Engineer: The target is a DUF5666 domain-containing protein from Alphaproteobacteria.

Target sequence: MENTMNNVQFTRRAAIGAASAALLASTTAFAHHGWAWTEDETYQLTGAIEDIYLGNPHARLKIKAADGVWDVDLAPPARTLRAGFDESAAKVGDAVTATGNRSRDHGQRVMKAVTIEVNGKRYDVYPDRVRPS

Starting minibinder: SPDKIELYEFKNKKGDIVSFRAVNGIVKEAYEEPPHKPIIYPLEFEKPVTVEQFVEELENNGYKLVAYYEKYQ

Predicted complex (target, then binder):
């Protein structure tokens, strides 16, 4: 189905989520339902950064923790970078703490981060979701 | 001579998100995220689309800017 918005012609490509996993394999593992796939309970993950991706469709980290490597979904790049989490914020190997909400499927090491703490700074990626301590 | 890179995030009342990256005023990558589906749609344009054209289209369709970031590289 072609989605045309007035005079600008564009088409949807194959979905990145379920149908496009093979074409965009590294990004579709966290193709989202907003926050519905996560538990409501706050989860805190501490480890070392293994990978930093700050591009579309979402920024993402890989964090090596005690129990394995986690996929940590951030926000679309405009929101992530506006929060200050840019190319200068961290590098591979840095100790990091992600606070947010993990997948309800505990067979997966996947979470969505509300805040990232690294190199002595805190980045509120989703400031409206920061819970009082 | 550094390129101007712009990142936009737009959202409508239903919670659909459109996010895109532009280089020197031309849209390069664009994605649509429905609020309750496990799908992100890459958007393809038939011809180059300027930021001004795409923003006008989005605003005419009930989208509002919710995040913006620019950098030079």
């Amino acid at each position: 189905m072609e989605n045309t918005m007035n005079n600008v012609q564009f088409t949807r490509r194959a979905a990145i989520g379920a149908a496009s996993a093979a074409l965009l394999a590294s990004t579709t593992a966290f193709a989202h339902h907003g926050w519905a796939w996560t538990e409501d309970e706050t989860y805190q993950l501490t480890g070392a950064i293994e990978d930093i991706y700050l591009g579309n469709p979402h920024a993402r980290l890989k964090i090596k923790a005690a129990d394995g490597v986690w996929d940590v979904d951030l926000a679309p790049p405009a929101r992530t970078l506006r929060a200050g989490f840019d190319e200068s914020a961290a590098k591979v190997g840095d100790a990091v703490t992600a606070t947010g909400n993990r997948s309800r499927d505990h067979g997966q090491r996947v979470m969505k981060a509300v805040t990232i703490e690294v190199n002595g700074k805190r980045y509120d990626v989703y400031p409206d979701r920061v819970r009082p301590s | 001579s550094p390129d101007k890179i712009e990142l936009y995030e737009f959202k409508n009342k239903k919670g659909d998100i459109v996010s895109f990256r532009a280089v020197n005023g031309i849209v390069k990558e664009a994605y649509e995220e429905p609020p309750h589906k496990p799908i992100i749609y890459p958007l393809e344009f038939e011809k180059p689309v300027t930021v001004e054209q795409f923003v006008e289209e989005l605003e005419n369709n009930g989208y509002k800017l919710v995040a913006y970031y620019e950098k030079y590289q």

Analyst: Every structure and outcome here is a computed prediction, not a laboratory measurement.

Engineer: How does E9D/P38D/E44R fare against the starting design, our baseline?

Analyst: It is predicted to fare far worse. In the baseline, binder Glu9 lies against target Pro76 and forms a salt bridge with Arg79. Binder Pro38 only grazes the target, and Glu44 makes a backbone hydrogen bond to target Thr11. The variant cannot be placed reliably. The shorter Asp9 may fall short of the arginine, but no substitution is isolated.

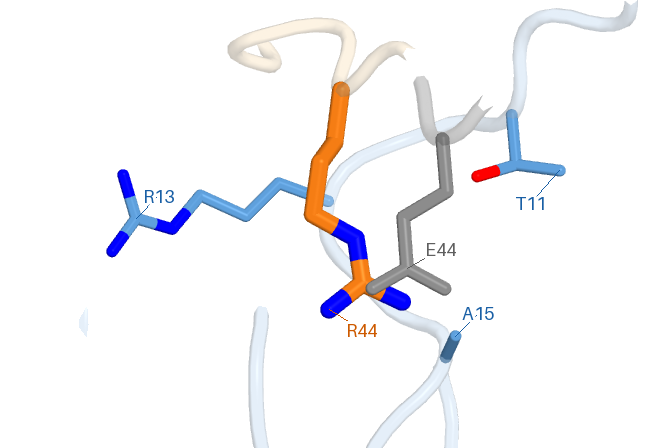
E44R near target Thr11, Arg13 and Ala15, with the old side chain gray, the new one orange and target residues blue. Each close-up shows one of several predicted models, with close polar atoms joined by dashes; only those that persist from model to model count as bonds in the text.

Engineer: Does E57D/L58Y lose affinity?

Analyst: No, predicted affinity is preserved, and the baseline stays. In the binder's helix, Glu57 touches target Met5, whereas Asp57 finds no lasting partner. Neither leucine nor tyrosine at binder position 58 holds a contact. The pose shifts, apparently at little cost.

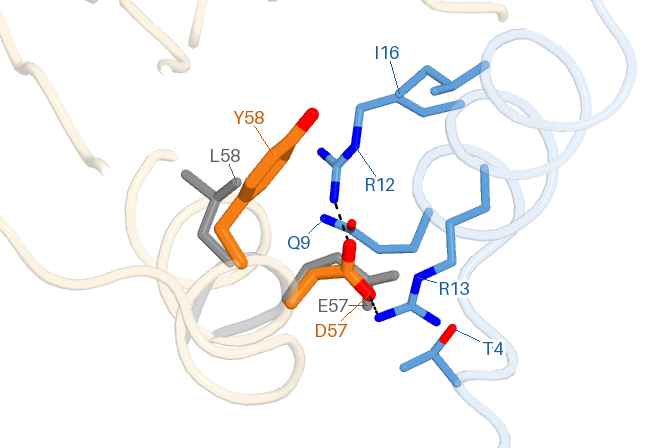
E57D/L58Y, with the old binder laid onto the new pose and target Thr4, Gln9, Arg12, Arg13 and Ile16 drawn.

Engineer: What is the expected outcome of K37Y/Y69M?

Analyst: Probably much diminished binding. Binder Lys37, in a loop, only brushes target His33, while Tyr69, in strand 5, rests against target Leu81. Losing the ring's hydrophobic contact could matter, but the variant has no dependable pose to confirm it.

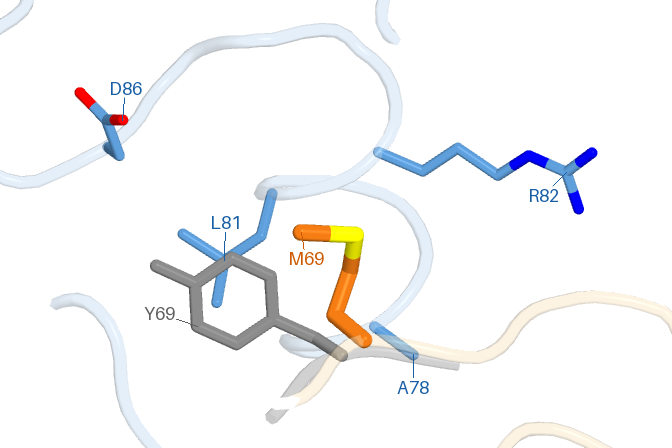
Y69M with target Ala78, Leu81, Arg82 and Asp86.

Engineer: What consequence does E9A/E33D/E46V have?

Analyst: Predicted binding becomes far weaker. Binder Ala9 cannot form the salt bridge to target Arg79, and shortening binder Glu33 may break its hydrogen bond to target His58. Binder Glu46 lies against target Gln9 and pairs with its backbone. The new placement is too uncertain to divide the blame.

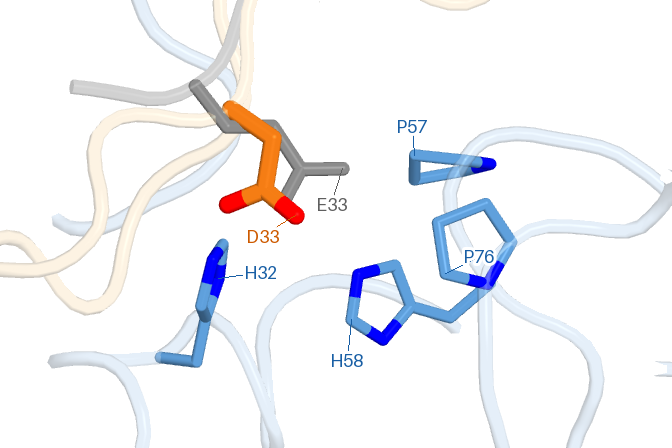
E33D laid onto the earlier pose, with target His32, Pro57, His58 and Pro76.

Engineer: Is E46K/E57Y a stronger or a weaker binder than the baseline?

Analyst: A stronger one, by prediction, and it becomes the baseline. In the binder's loop, Lys46 keeps the contacts with target Gln9 while removing a negative charge near target Glu2. Binder Tyr57 reaches beyond target Met5 to Val8 and Phe10, a hydrophobic patch suited to an aromatic ring. Either change, or both, could explain the gain.

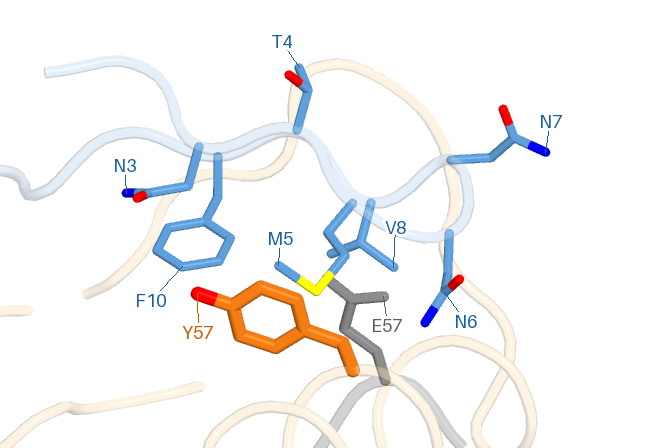
E57Y with the target segment that includes Met5, Val8 and Phe10.

Engineer: Would I39V/F54R/A67V strengthen the grip?

Analyst: No, it greatly weakens the modelled grip. Phe54, in the binder's helix, touches target Val8, and the charged arginine gives up that nonpolar contact, as does binder Tyr57. Binder Val67 adds contact with target Arg82, but neighboring Val66 loses its backbone hydrogen bond to that residue. Binder position 39 remains peripheral. Disturbed packing around target Val8 is one plausible cause.

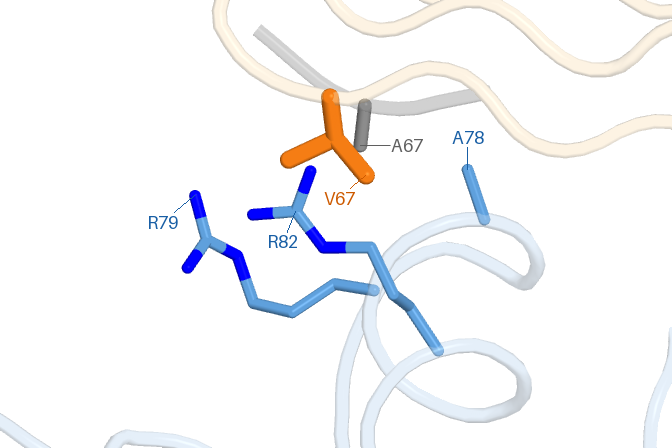
A67V with target Ala78, Arg79 and Arg82.

Engineer: How does L7Y/E44D/N61R compare with the baseline?

Analyst: It is predicted to fare better, and all three substitutions carry forward. In strand 1, binder Tyr7 keeps leucine's contacts with target Pro77 and Ala78 and adds Leu81. Binder Asp44, like the baseline's glutamate, bonds to the backbone of target Thr11 and forms a salt bridge with Arg13. Binder Arg61 drops a faint contact with target Met5. Wider coverage of the target helix seems the likeliest benefit, though it is not isolated.

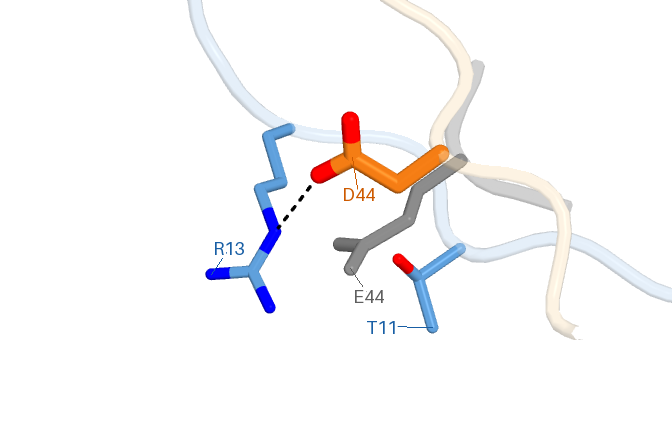
E44D with target Thr11 and Arg13.

Engineer: Does E9D/D44E lose affinity?

Analyst: Yes, much of the predicted affinity is lost. Binder Asp9 touches target Pro76 and Ala78 but no longer pairs with Arg79. Binder Glu44 restores an earlier residue with the same contacts, so suspicion falls on the shortened acid at position 9. New contacts elsewhere, including a salt bridge from binder Lys46 to target Glu2, do not compensate.

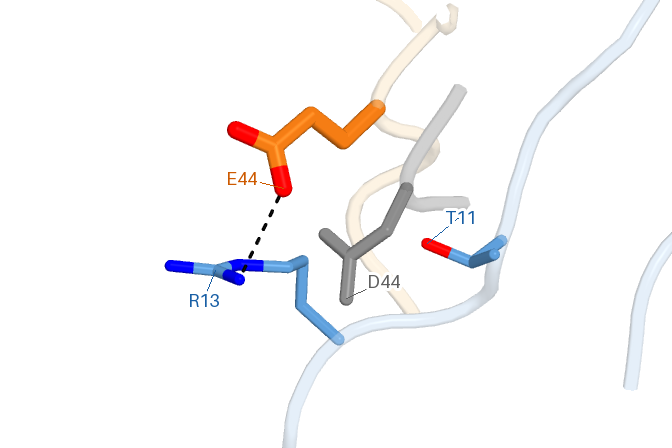
D44E with target Thr11 and Arg13.

Engineer: What should we expect from E33K/K37R/I40T?

Analyst: Probably sharply diminished binding. Binder Lys33 leaves target His58 for His33 and the backbone of Pro57. Binder Arg37 stays marginal, while Thr40 keeps its contact with target Pro57 and gains a backbone bond to target Ile16. These exchanges do not clearly explain so large a loss.

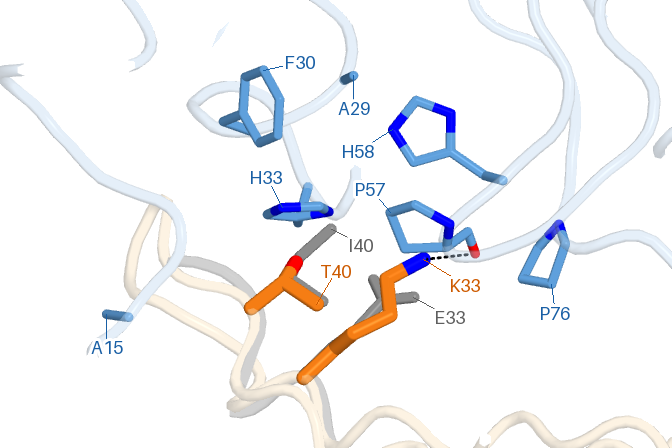
I40T and E33K with target Ala15, His33, Pro57 and His58.

Engineer: What does E32I/E33M do to binding?

Analyst: Predicted binding is essentially unchanged, so the baseline stays. In strand 3, binder Ile32 gives up the salt bridge to target Arg12, and Met33 trades target His58 for His33. The pose shifts, and binder Pro42 and Asp44 lose their backbone bonds to the target. New contacts, including a hydrogen bond from binder Ser19 to target Asn56, may offset the losses.

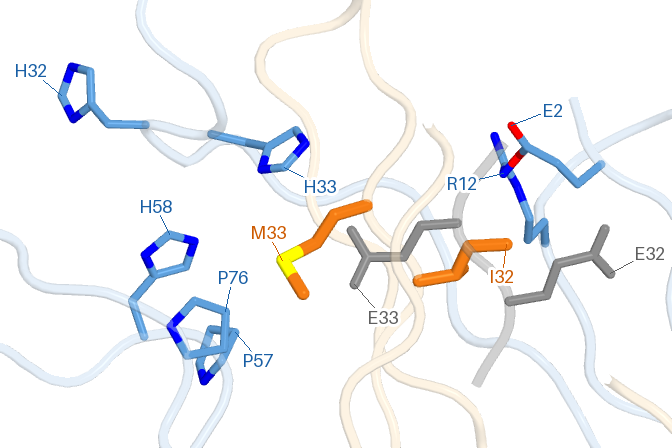
E32I/E33M with target Arg12, His33, Pro57 and His58.

Engineer: Which describes E29L/L43N, stronger or weaker?

Analyst: Far weaker in the prediction, with a different pose. Binder Glu29 hydrogen-bonds to target Asn56, which a leucine side chain cannot do, and Leu29 instead meets target Leu54 and Glu87. In strand 4, the polar binder Asn43 loses leucine's contact with target Phe10. Either mismatch could unsettle the interface.

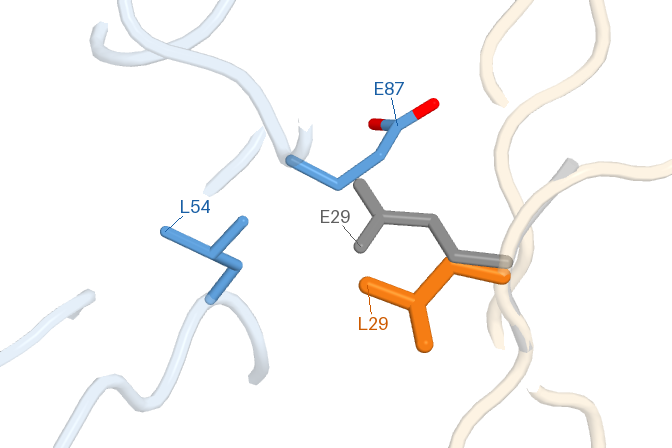
E29L, with the old binder laid onto the new pose beside target Leu54 and Glu87.

Engineer: Would H36D/K47G tighten the grip?

Analyst: No, computed binding stays roughly where it was, and neither substitution is kept. Both lie in binder loops. Asp36 just skims target His33 and Ala36, and Gly47 loses a glancing contact with target Asn7, so little seems at stake.

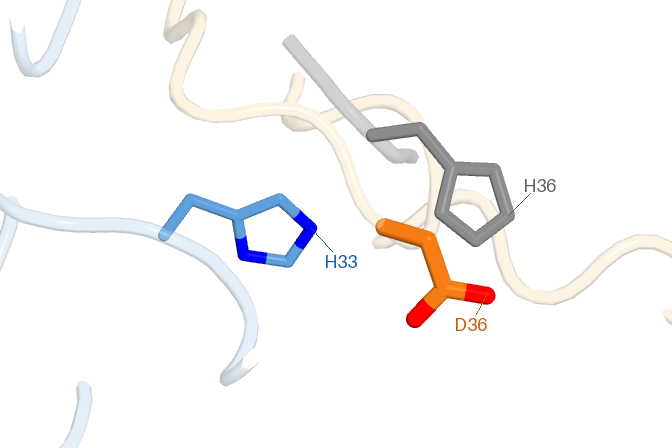
H36D with target His33.

Engineer: How does E9M/E33P fare?

Analyst: Far worse, by prediction, with no trustworthy placement. Binder Met9 has length but no charge to pair with target Arg79. Binder Pro33 cannot make glutamate's hydrogen bond to target His58 and may also distort its own strand. Both could contribute.

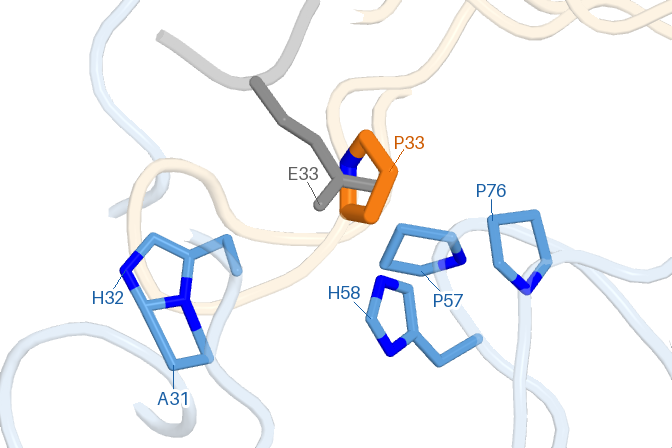
E33P laid onto the earlier pose, with target His32, Pro57, His58 and Pro76.

Engineer: Does E9L/F45R cost affinity?

Analyst: Yes, predicted affinity falls steeply, and the pose is unresolved. Binder Leu9 again removes the acid facing target Arg79, while Arg45 puts a charge where phenylalanine covers target Val8 and Phe10. Either could be costly.

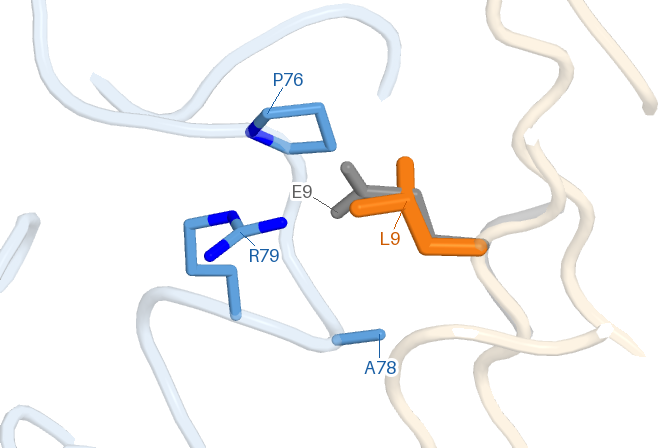
E9L laid onto the earlier pose, with target Pro76, Ala78 and Arg79.

Engineer: What is the expected outcome of F20N/H36R?

Analyst: Probably unchanged binding, so the baseline holds. Binder position 20 only grazes target Asn56 with either residue, and binder position 36 has no stable partner. The pose shifts: binder Glu33 loses its bond to target His58, for instance, while binder Ser19 gains one to target Asn56. Such exchanges appear to balance.

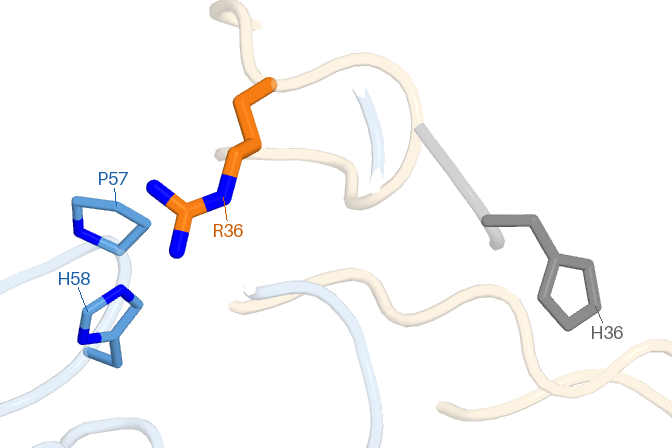
H36R, with the old binder laid onto the new pose near target Pro57 and His58.

Engineer: What consequence does E33M/P42T have?

Analyst: Predicted binding becomes stronger, making this the baseline. Binder Met33 leaves target His58 to lie against His33 and Pro57, rings that suit a flexible nonpolar side chain. Binder Thr42 keeps proline's contacts with target Arg13, including the backbone bond. Binder Ser19, Ile39 and Tyr69 gain contacts with target Asn56, Ala14 and Ala78, respectively. Since E33M brings no gain alongside E32I, retaining Glu32 or adding the strand-friendly threonine may matter too.

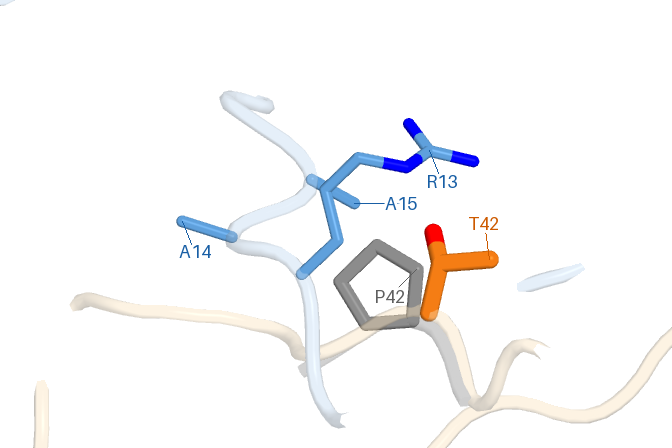
P42T with target Arg13, Ala14 and Ala15.

Engineer: Which design is best overall?

Analyst: The one carrying L7Y/E33M/P42T/E44D/E46K/E57Y/N61R. It is predicted to bind far better than the start, with a confidently modelled interface.

Final sequence: SPDKIEYYEFKNKKGDIVSFRAVNGIVKEAYEMPPHKPIIYTLDFKKPVTVEQFVEYLENRGYKLVAYYEKYQ

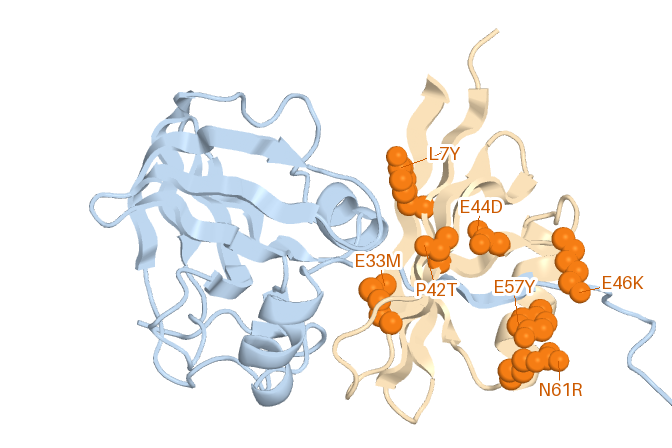
The final complex, with the target pale blue, the binder pale orange and side chains that differ from the start as orange spheres.

Engineer: What does this target want from a binder?

Analyst: The predictions favor backbone pairing between binder positions 40, 42, 44 and 46 and the target stretch from Gln9 to Ala15. Alongside it, they favor acids at binder positions 32 and 44 facing target Arg12 and Arg13, and lysine over glutamate at binder position 46. Target Val8 and Phe10 suit hydrophobic cover from binder Leu43, Phe45, Phe54 and Tyr57.

At the target helix, they favor binder Glu9 opposite target Arg79, with binder Tyr7 and Tyr69 over target Ala78 and Leu81. Around target Pro57, they favor largely nonpolar side chains, namely binder Tyr31, Met33 and Ile40.

They argue against shortening or neutralizing binder Glu9, since every variant that does so fares far worse, and against polar or charged residues at binder positions 43, 45 and 54. Because the substitutions come in groups, each single-position preference remains an inference.